# Substitutions in an antibody Fv against a bacterial DUF6883 domain-containing protein

Target sequence: MKLPNPDNTVVERDKLVSYLLNAAHPDNGGKARFFQGLGFQRDRWETLATALRKLAREAAVMQSLESPHGQKYVIVGEIESPSGRVAMVQTIWIVERGADMPRLVTAYPYEE

Starting Fv, numbered sequentially along each chain: VH: EVQLVESGGGLVQPGGSLRLSCAASGFSFSNYLMVWVRQAPGKGLEWVAFIWPGDGEKYYADTMKGRFTISRDNSKNTLYLQMNSLRAEDTAVYYCTRLSLRSGLLDVWGQGTLVTVSS VL: DIQMTQSPSSLSASVGDRVTITCSASSSVSYVYWYQQKPGKSPKPWIYRTSNLASGVPSRFSGSGSGTDFTLTISSLQPEDFATYYCQHQSWDAVTFGQGTKVEIK

Here is the predicted structure of the unmutated complex.
Amino acid sequence: MKLPNPDNTVVERDKLVSYLLNAAHPDNGGKARFFQGLGFQRDRWETLATALRKLAREAAVMQSLESPHGQKYVIVGEIESPSGRVAMVQTIWIVERGADMPRLVTAYPYEE
Amino acid sequence: EVQLVESGGGLVQPGGSLRLSCAASGFSFSNYLMVWVRQAPGKGLEWVAFIWPGDGEKYYADTMKGRFTISRDNSKNTLYLQMNSLRAEDTAVYYCTRLSLRSGLLDVWGQGTLVTVSS
Amino acid sequence: DIQMTQSPSSLSASVGDRVTITCSASSSVSYVYWYQQKPGKSPKPWIYRTSNLASGVPSRFSGSGSGTDFTLTISSLQPEDFATYYCQHQSWDAVTFGQGTKVEIK
Repeated sequence: MKLPNPDNTVVERDKLVSYLLNAAHPDNGGKARFFQGLGFQRDRWETLATALRKLAREAAVMQSLESPHGQKYVIVGEIESPSGRVAMVQTIWIVERGADMPRLVTAYPYEE
Repeated sequence: EVQLVESGGGLVQPGGSLRLSCAASGFSFSNYLMVWVRQAPGKGLEWVAFIWPGDGEKYYADTMKGRFTISRDNSKNTLYLQMNSLRAEDTAVYYCTRLSLRSGLLDVWGQGTLVTVSS
Repeated sequence: DIQMTQSPSSLSASVGDRVTITCSASSSVSYVYWYQQKPGKSPKPWIYRTSNLASGVPSRFSGSGSGTDFTLTISSLQPEDFATYYCQHQSWDAVTFGQGTKVEIK
């Protein structure tokens, strides 16, 4: 029920700087506004990366999806933020075929 | 209430184009994997395409041969299917549906929109 | 590419009969999903993660299986169970339906 290799997750700088914390990205869809409203900053992207890796390490996998190209994992849970607020996020992680480290695909607000 | 409403179907000549729309309401559209499924008259369900939330990665059934393009506009809560170079075999009811990443179900379906490709 | 093959393609049974529909995957899959569709209507979610009934599904329905072989069972067929049933699998890059099993009430 846990992400495989949960202590060695990869969160790429460009995923955060160029996409999740970049309101100008055409497919951002409000993610930058959400994370920045919690106090995460693009020039301090490591803070969001640390929060997302902590979530991936500690939370149970909600769903896993197979493919010949690898495995994707859906993890939903709370992250702590620089503002002191706690927020629910949904995250998608991938372990590509032949890899052993989960890599962040995306993250966004979780709504029921 | 959660709803999906398709539109844009109709009669079109072979080689023509149509753009289908699916208006979503009652849920956080931007968080869901959205799916097109079609059903030819008297036939079974056939997956057409889906688009992931978040990064918007798109996947298509092999049989679409690059003629169809799925897209989404999260600001309008709308899913699209652009269909080009239509053939008679594309005649079907086109359903919009969403995939629940909690249960794995295609849990909400629209009523469908009919596309008829005929000379 | 996973292919899903259902058997039988159609069946006819009496009210009260036990009905079993099978779904075979071309390679091992973790879960299958089932949908009920009545003529002129959109499909309805029926069974998720192989064995869990969707909301509102009567307890006479059950799902089972693992690996490549999966079943949907109706323990005592009722008139409202006339429909076509589809098994389905998804990966993160594709969705596959079985061809469907039409259930007719005698």

Every structure and binding outcome described here was computed, not measured.

1. With VH L101R, interaction with the target was predicted to be strongly disfavoured. Leu101, in CDR-H3, had rested against target Val74, whereas the mutant could not be docked reliably. A long, charged side chain probably suited this nonpolar spot poorly.

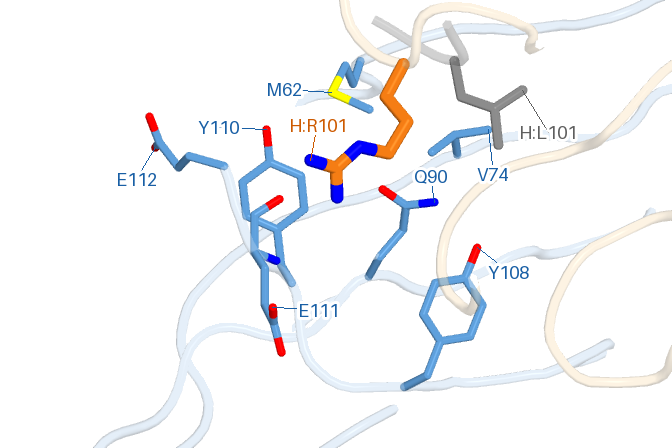
VH L101R, overlaid on the earlier pose near target Met62 and Val74, with the old side chain gray, the new one orange and target residues blue. These views use one predicted model apiece and draw its polar contacts as dashes; the discussion ignores those that don't recur across predictions.

2. Mutant VH R102S showed enhanced predicted binding and became the parent sequence. Arg102 had lain against target Met62 and hydrogen-bonded to Tyr110; serine only grazed Met62. Although VH Leu101 left target Val74, CDR-H2 gained hydrogen bonds to target Tyr108 and Tyr19, so removing the arginine may have let the Fv settle better.

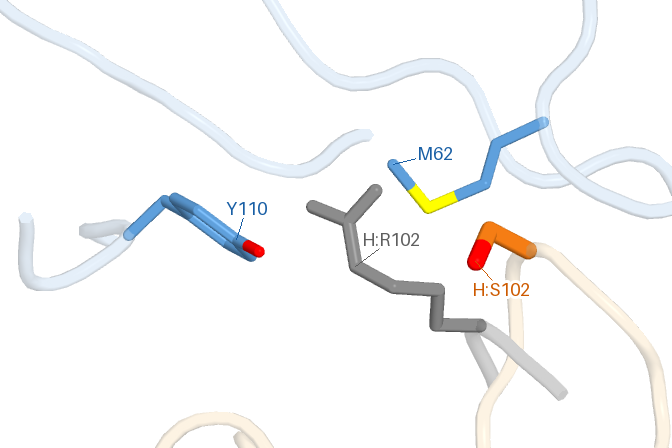
VH R102S beside target Met62 and Tyr110.

3. The VH S30D mutant was expected to bind far less avidly than the parent sequence. In CDR-H1, Ser30's hydrogen bond to target Glu111 gave way to a salt bridge with Lys31. The pose shifted, and VH Asn31 exchanged target Tyr110 and Glu111 for Lys31 and Tyr108. Repulsion from Glu111 may have contributed.

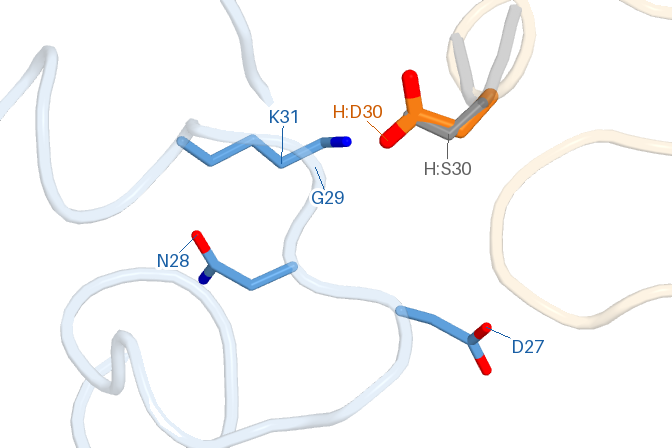
VH S30D near target Gly29 and Lys31, with the old binder overlaid on the new pose.

4. Judged against the parent sequence, VH D55E + VH G104L conferred greatly diminished predicted binding. Asp55, in CDR-H2, had hydrogen-bonded to target Tyr19 and Thr106 and paired with Lys31, while Gly104, in CDR-H3, brushed Gln63. No dependable complex emerged, leaving the effects of the two larger side chains unresolved.

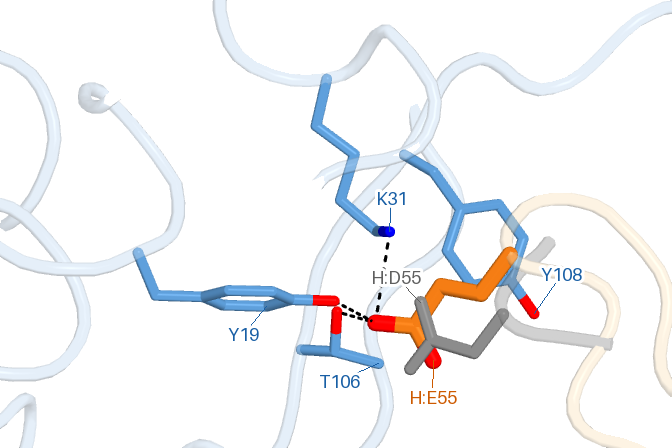
VH D55E among target Tyr19, Lys31, Thr106 and Tyr108.

5. Under VH D55E + VH G104L + VL W92V, the modelled interaction was heavily disfavoured. Trp92, in CDR-L3, had covered target Leu65, Ser67, Lys72, Val74 and Ile92, with a backbone hydrogen bond to Glu66. Shrinking it did not rescue the preceding pair, and the binding orientation remained uncertain.

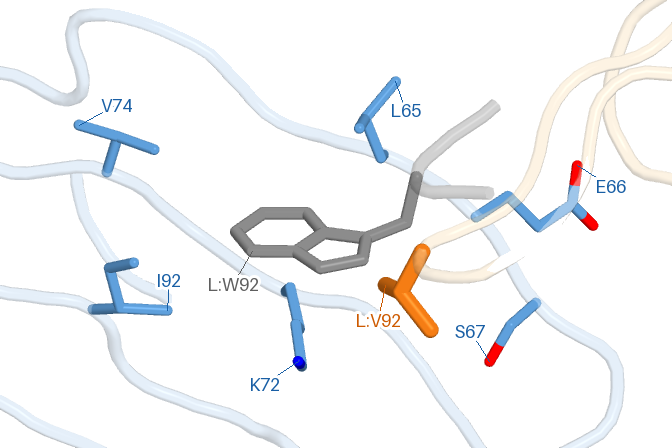
VL W92V near target Leu65, Glu66, Lys72 and Ile92.

6. Mutant VH L101H + VL W92Y had sharply diminished predicted binding. Leu101 had been touching target Met62 and Gln63, and Trp92 the patch around Leu65. Both replacements were more polar, which may have hurt, but without a trustworthy structure neither could be singled out.

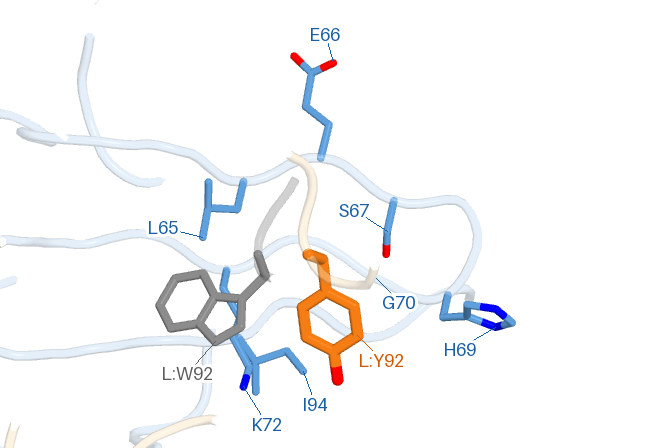
VL W92Y near target Leu65, Ser67 and Lys72.

7. The VL Q90V mutant was expected to bind more avidly than the parent sequence, and replaced it. Gln90, in CDR-L3, had only skimmed target Leu65, and valine skimmed Leu65 and Glu66. Such faint contacts explained little, though a compact nonpolar residue may have suited the neighbouring leucine or steadied the loop.

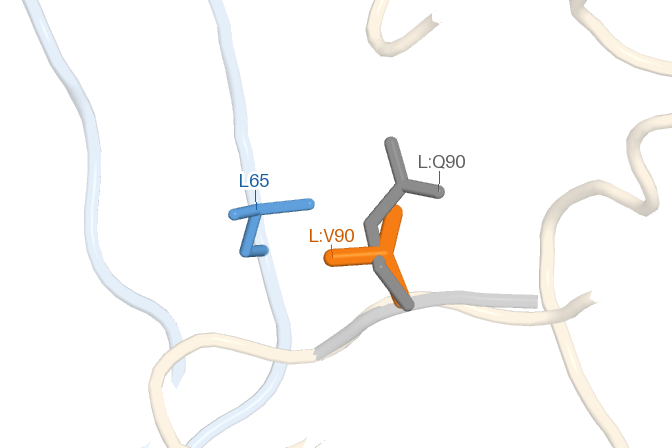
VL Q90V beside target Leu65.

8. Relative to the new parent sequence, VL W92V weakened predicted binding. Valine kept the backbone bond to target Glu66 and contact with Leu65, Ser67 and Lys72, but did not reach Val74 or Ile92. The pose shifted, taking VH Ser30 and Asn31 from target Glu111 to Lys31. Uncompensated loss of nonpolar contact was a plausible cost.

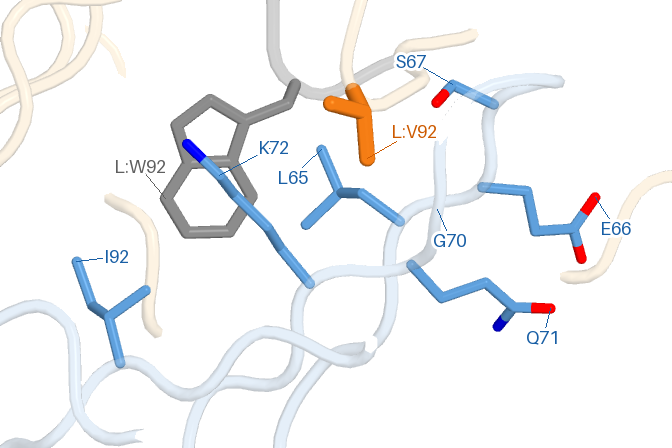
VL W92V against target Leu65, Glu66, Ser67, Lys72 and Ile92.

9. With VH S30D, now alongside VL Val90, the computed interaction was strongly disfavoured. Aspartate gave up serine's bond to target Glu111 for one to the Gly29 backbone. The pose again moved, separating VH Asn31 from target Tyr110 and Glu111. An acid seemed ill-suited to a position that had faced Glu111.

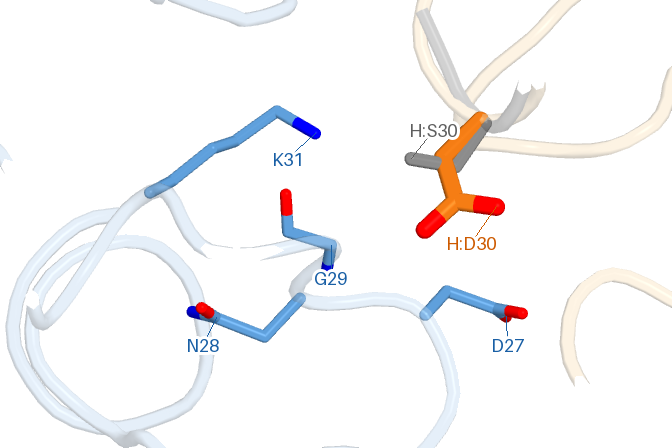
VH S30D near target Gly29 and Lys31, with the old binder superimposed on the new pose.

10. Mutant VH F29K + VH D55N showed diminished predicted binding. Neither residue at 29 touched the target consistently, although lysine might have disturbed CDR-H1's own packing. Neutral Asn55 leaned against target Tyr108, losing aspartate's bonds to Tyr19 and Thr106 and its salt bridge with Lys31. Either substitution could have been responsible.

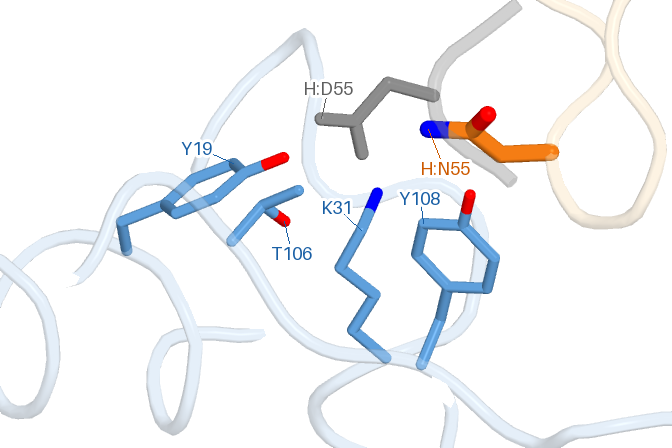
VH D55N among target Tyr19, Lys31, Thr106 and Tyr108.

11. The VH G104L + VL W92V mutant was expected to bind more avidly than the parent sequence, and both substitutions were carried forward. Leu104 nestled against target Gln63 and Leu65, where glycine had offered almost nothing. Val92 made the same contacts as in mutant 8, and CDR-H1 again moved to target Lys31. Since valine alone had been unfavourable, Leu104 made the difference here, probably by supplying nonpolar contact that offset the missing tryptophan.

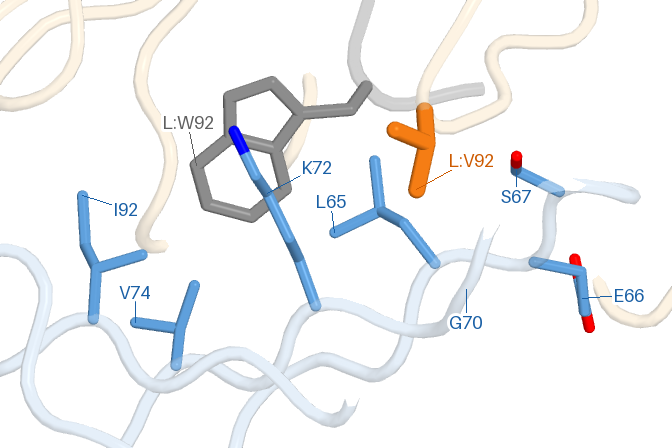
VL W92V near target Leu65, Glu66, Val74 and Ile92.

12. Judged against this parent sequence, VH N31R conferred much poorer predicted binding. Arginine kept the contacts with target Tyr108 and added a bond to the Pro109 backbone and a salt bridge with Glu111. However, asparagine's bond to target Lys31 disappeared, as did that between VH framework Asn74 and target Asp27. A positive charge near Lys31 may have outweighed the additions.

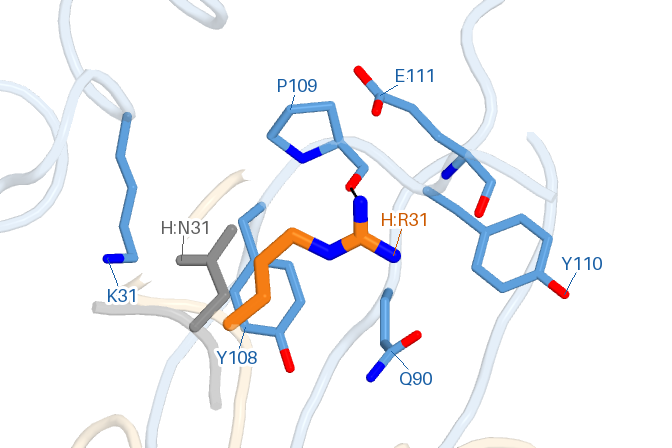
VH N31R among target Lys31, Tyr108, Pro109 and Glu111.

13. Under VH S30D + VH D55E + VH S100N, the predicted interaction was favoured, giving a new parent sequence. Asp30 turned serine's hydrogen bond with target Lys31 into a salt bridge. Asp55 had by now been pairing with target Lys72; the longer Glu55 reached Lys15 and Arg103, and VH Glu57 took over Lys72. Position 100 made no lasting contact before or after. No substitution was isolated, but the earlier shift in pose may explain why acids previously seen in poorer mutants now fitted.

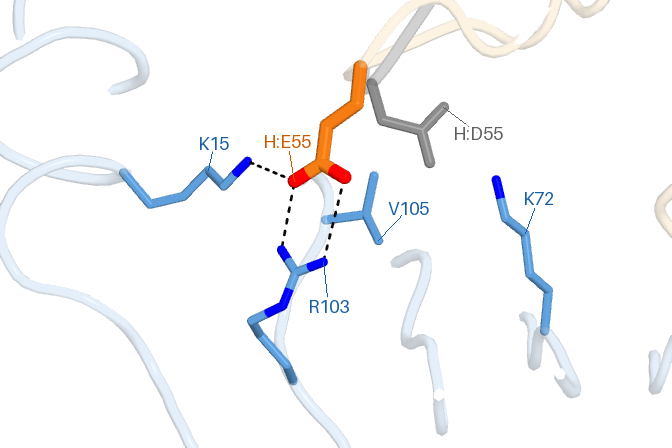
VH D55E among target Lys15, Lys72, Arg103 and Val105.

14. Mutant VH Y32M + VH L104P + VL D93E had greatly diminished predicted binding. Met32 lost tyrosine's faint contact with target Glu111, and Pro104 kept Gln63 but lost Leu65. Glu93 added a hydrogen bond to target His69, which aspartate had merely touched, while VL Arg49 lost its bond to Gln63. Proline was a plausible but unproven cause, since it both removed nonpolar contact and constrained the loop.

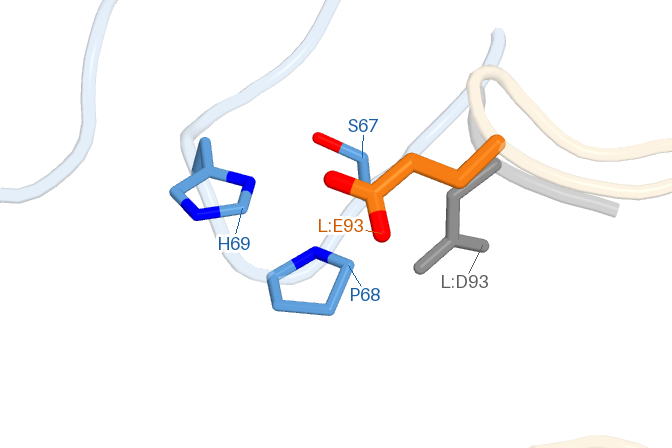
VL D93E beside target Ser67, Pro68 and His69.

15. The VH S102I mutant was expected to bind about as well as the parent sequence, which was retained. Isoleucine preserved the backbone bond to target Gln63 and added contact with Met62 and Gln90, but VL Arg49 lost its bond to Gln63. Gain and loss may have cancelled.

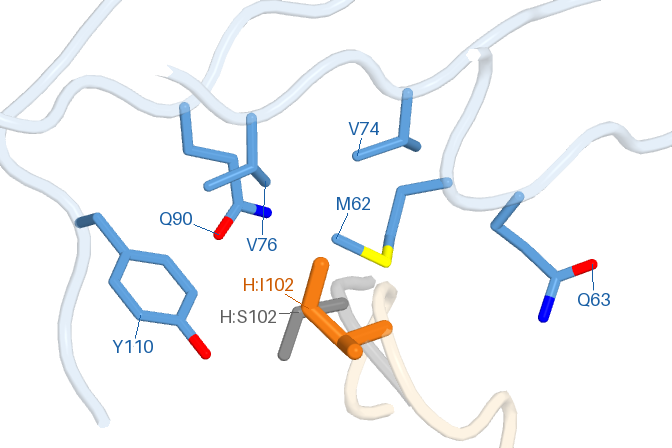
VH S102I near target Met62, Gln63 and Gln90.

16. Compared with the parent sequence, VH D30S + VH E55D + VL D93E reduced predicted binding. Ser30 offered target Lys31 only a hydrogen bond, and Asp55 left Lys15 and Arg103 for Lys72, which VH Glu57 lost. Glu93 gained bonds to target Ser67 and His69. The lost salt bridges probably mattered, although Glu93's effect was never isolated.

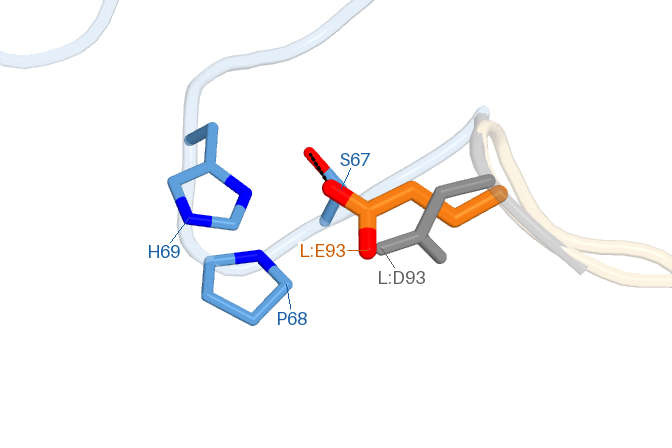
VL D93E with target Ser67, Pro68 and His69.

Mutant 13 was the best overall, with a confidently modelled interface and far better predicted binding than the starting Fv. It carried VH S30D + D55E + S100N + R102S + G104L and VL Q90V + W92V.

Final sequence: VH: EVQLVESGGGLVQPGGSLRLSCAASGFSFDNYLMVWVRQAPGKGLEWVAFIWPGEGEKYYADTMKGRFTISRDNSKNTLYLQMNSLRAEDTAVYYCTRLNLSSLLLDVWGQGTLVTVSS VL: DIQMTQSPSSLSASVGDRVTITCSASSSVSYVYWYQQKPGKSPKPWIYRTSNLASGVPSRFSGSGSGTDFTLTISSLQPEDFATYYCQHVSVDAVTFGQGTKVEIK

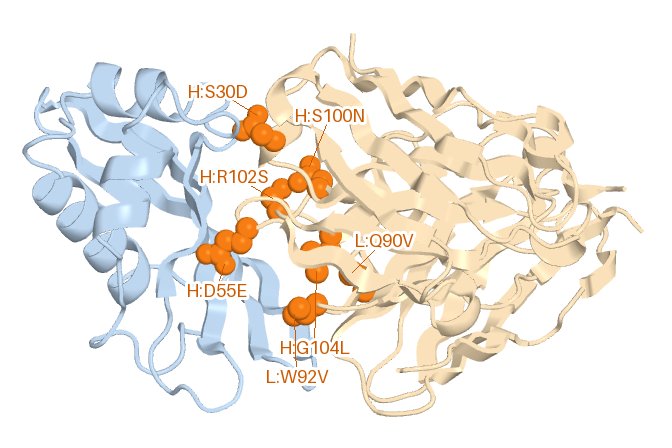
The final complex, with the target pale blue, the binder pale orange and side chains that differ from the start as orange spheres.

The predictions favoured nonpolar cover for target Leu65, supplied by VH Trp52 and Leu104 and VL Val90 and Val92, with VH Leu101 against target Ile92. The small Val92 paid off only alongside Leu104. In the final pose they also favoured acids facing the target's basic residues: VH Asp30 at Lys31, Glu55 at Lys15 and Arg103, and Glu57 at Lys72. Hydrogen bonds completed the interface, from VH Asn31 to target Lys31 and Tyr108, VH Asn74 to target Asp27, VL Arg49 and the VH Ser102 backbone to target Gln63, and the VL Val92 backbone to target Glu66.

The predictions argued against arginine at VH 31, 101 or 102, where the last position accepted serine or isoleucine, and against Asp30 while CDR-H1 still faced target Glu111. More tentatively, they discouraged proline at VH 104 and loss of the acid at VH 55. A new salt bridge did not by itself ensure better predicted binding; its value appeared to depend on the pose and on the contacts it displaced.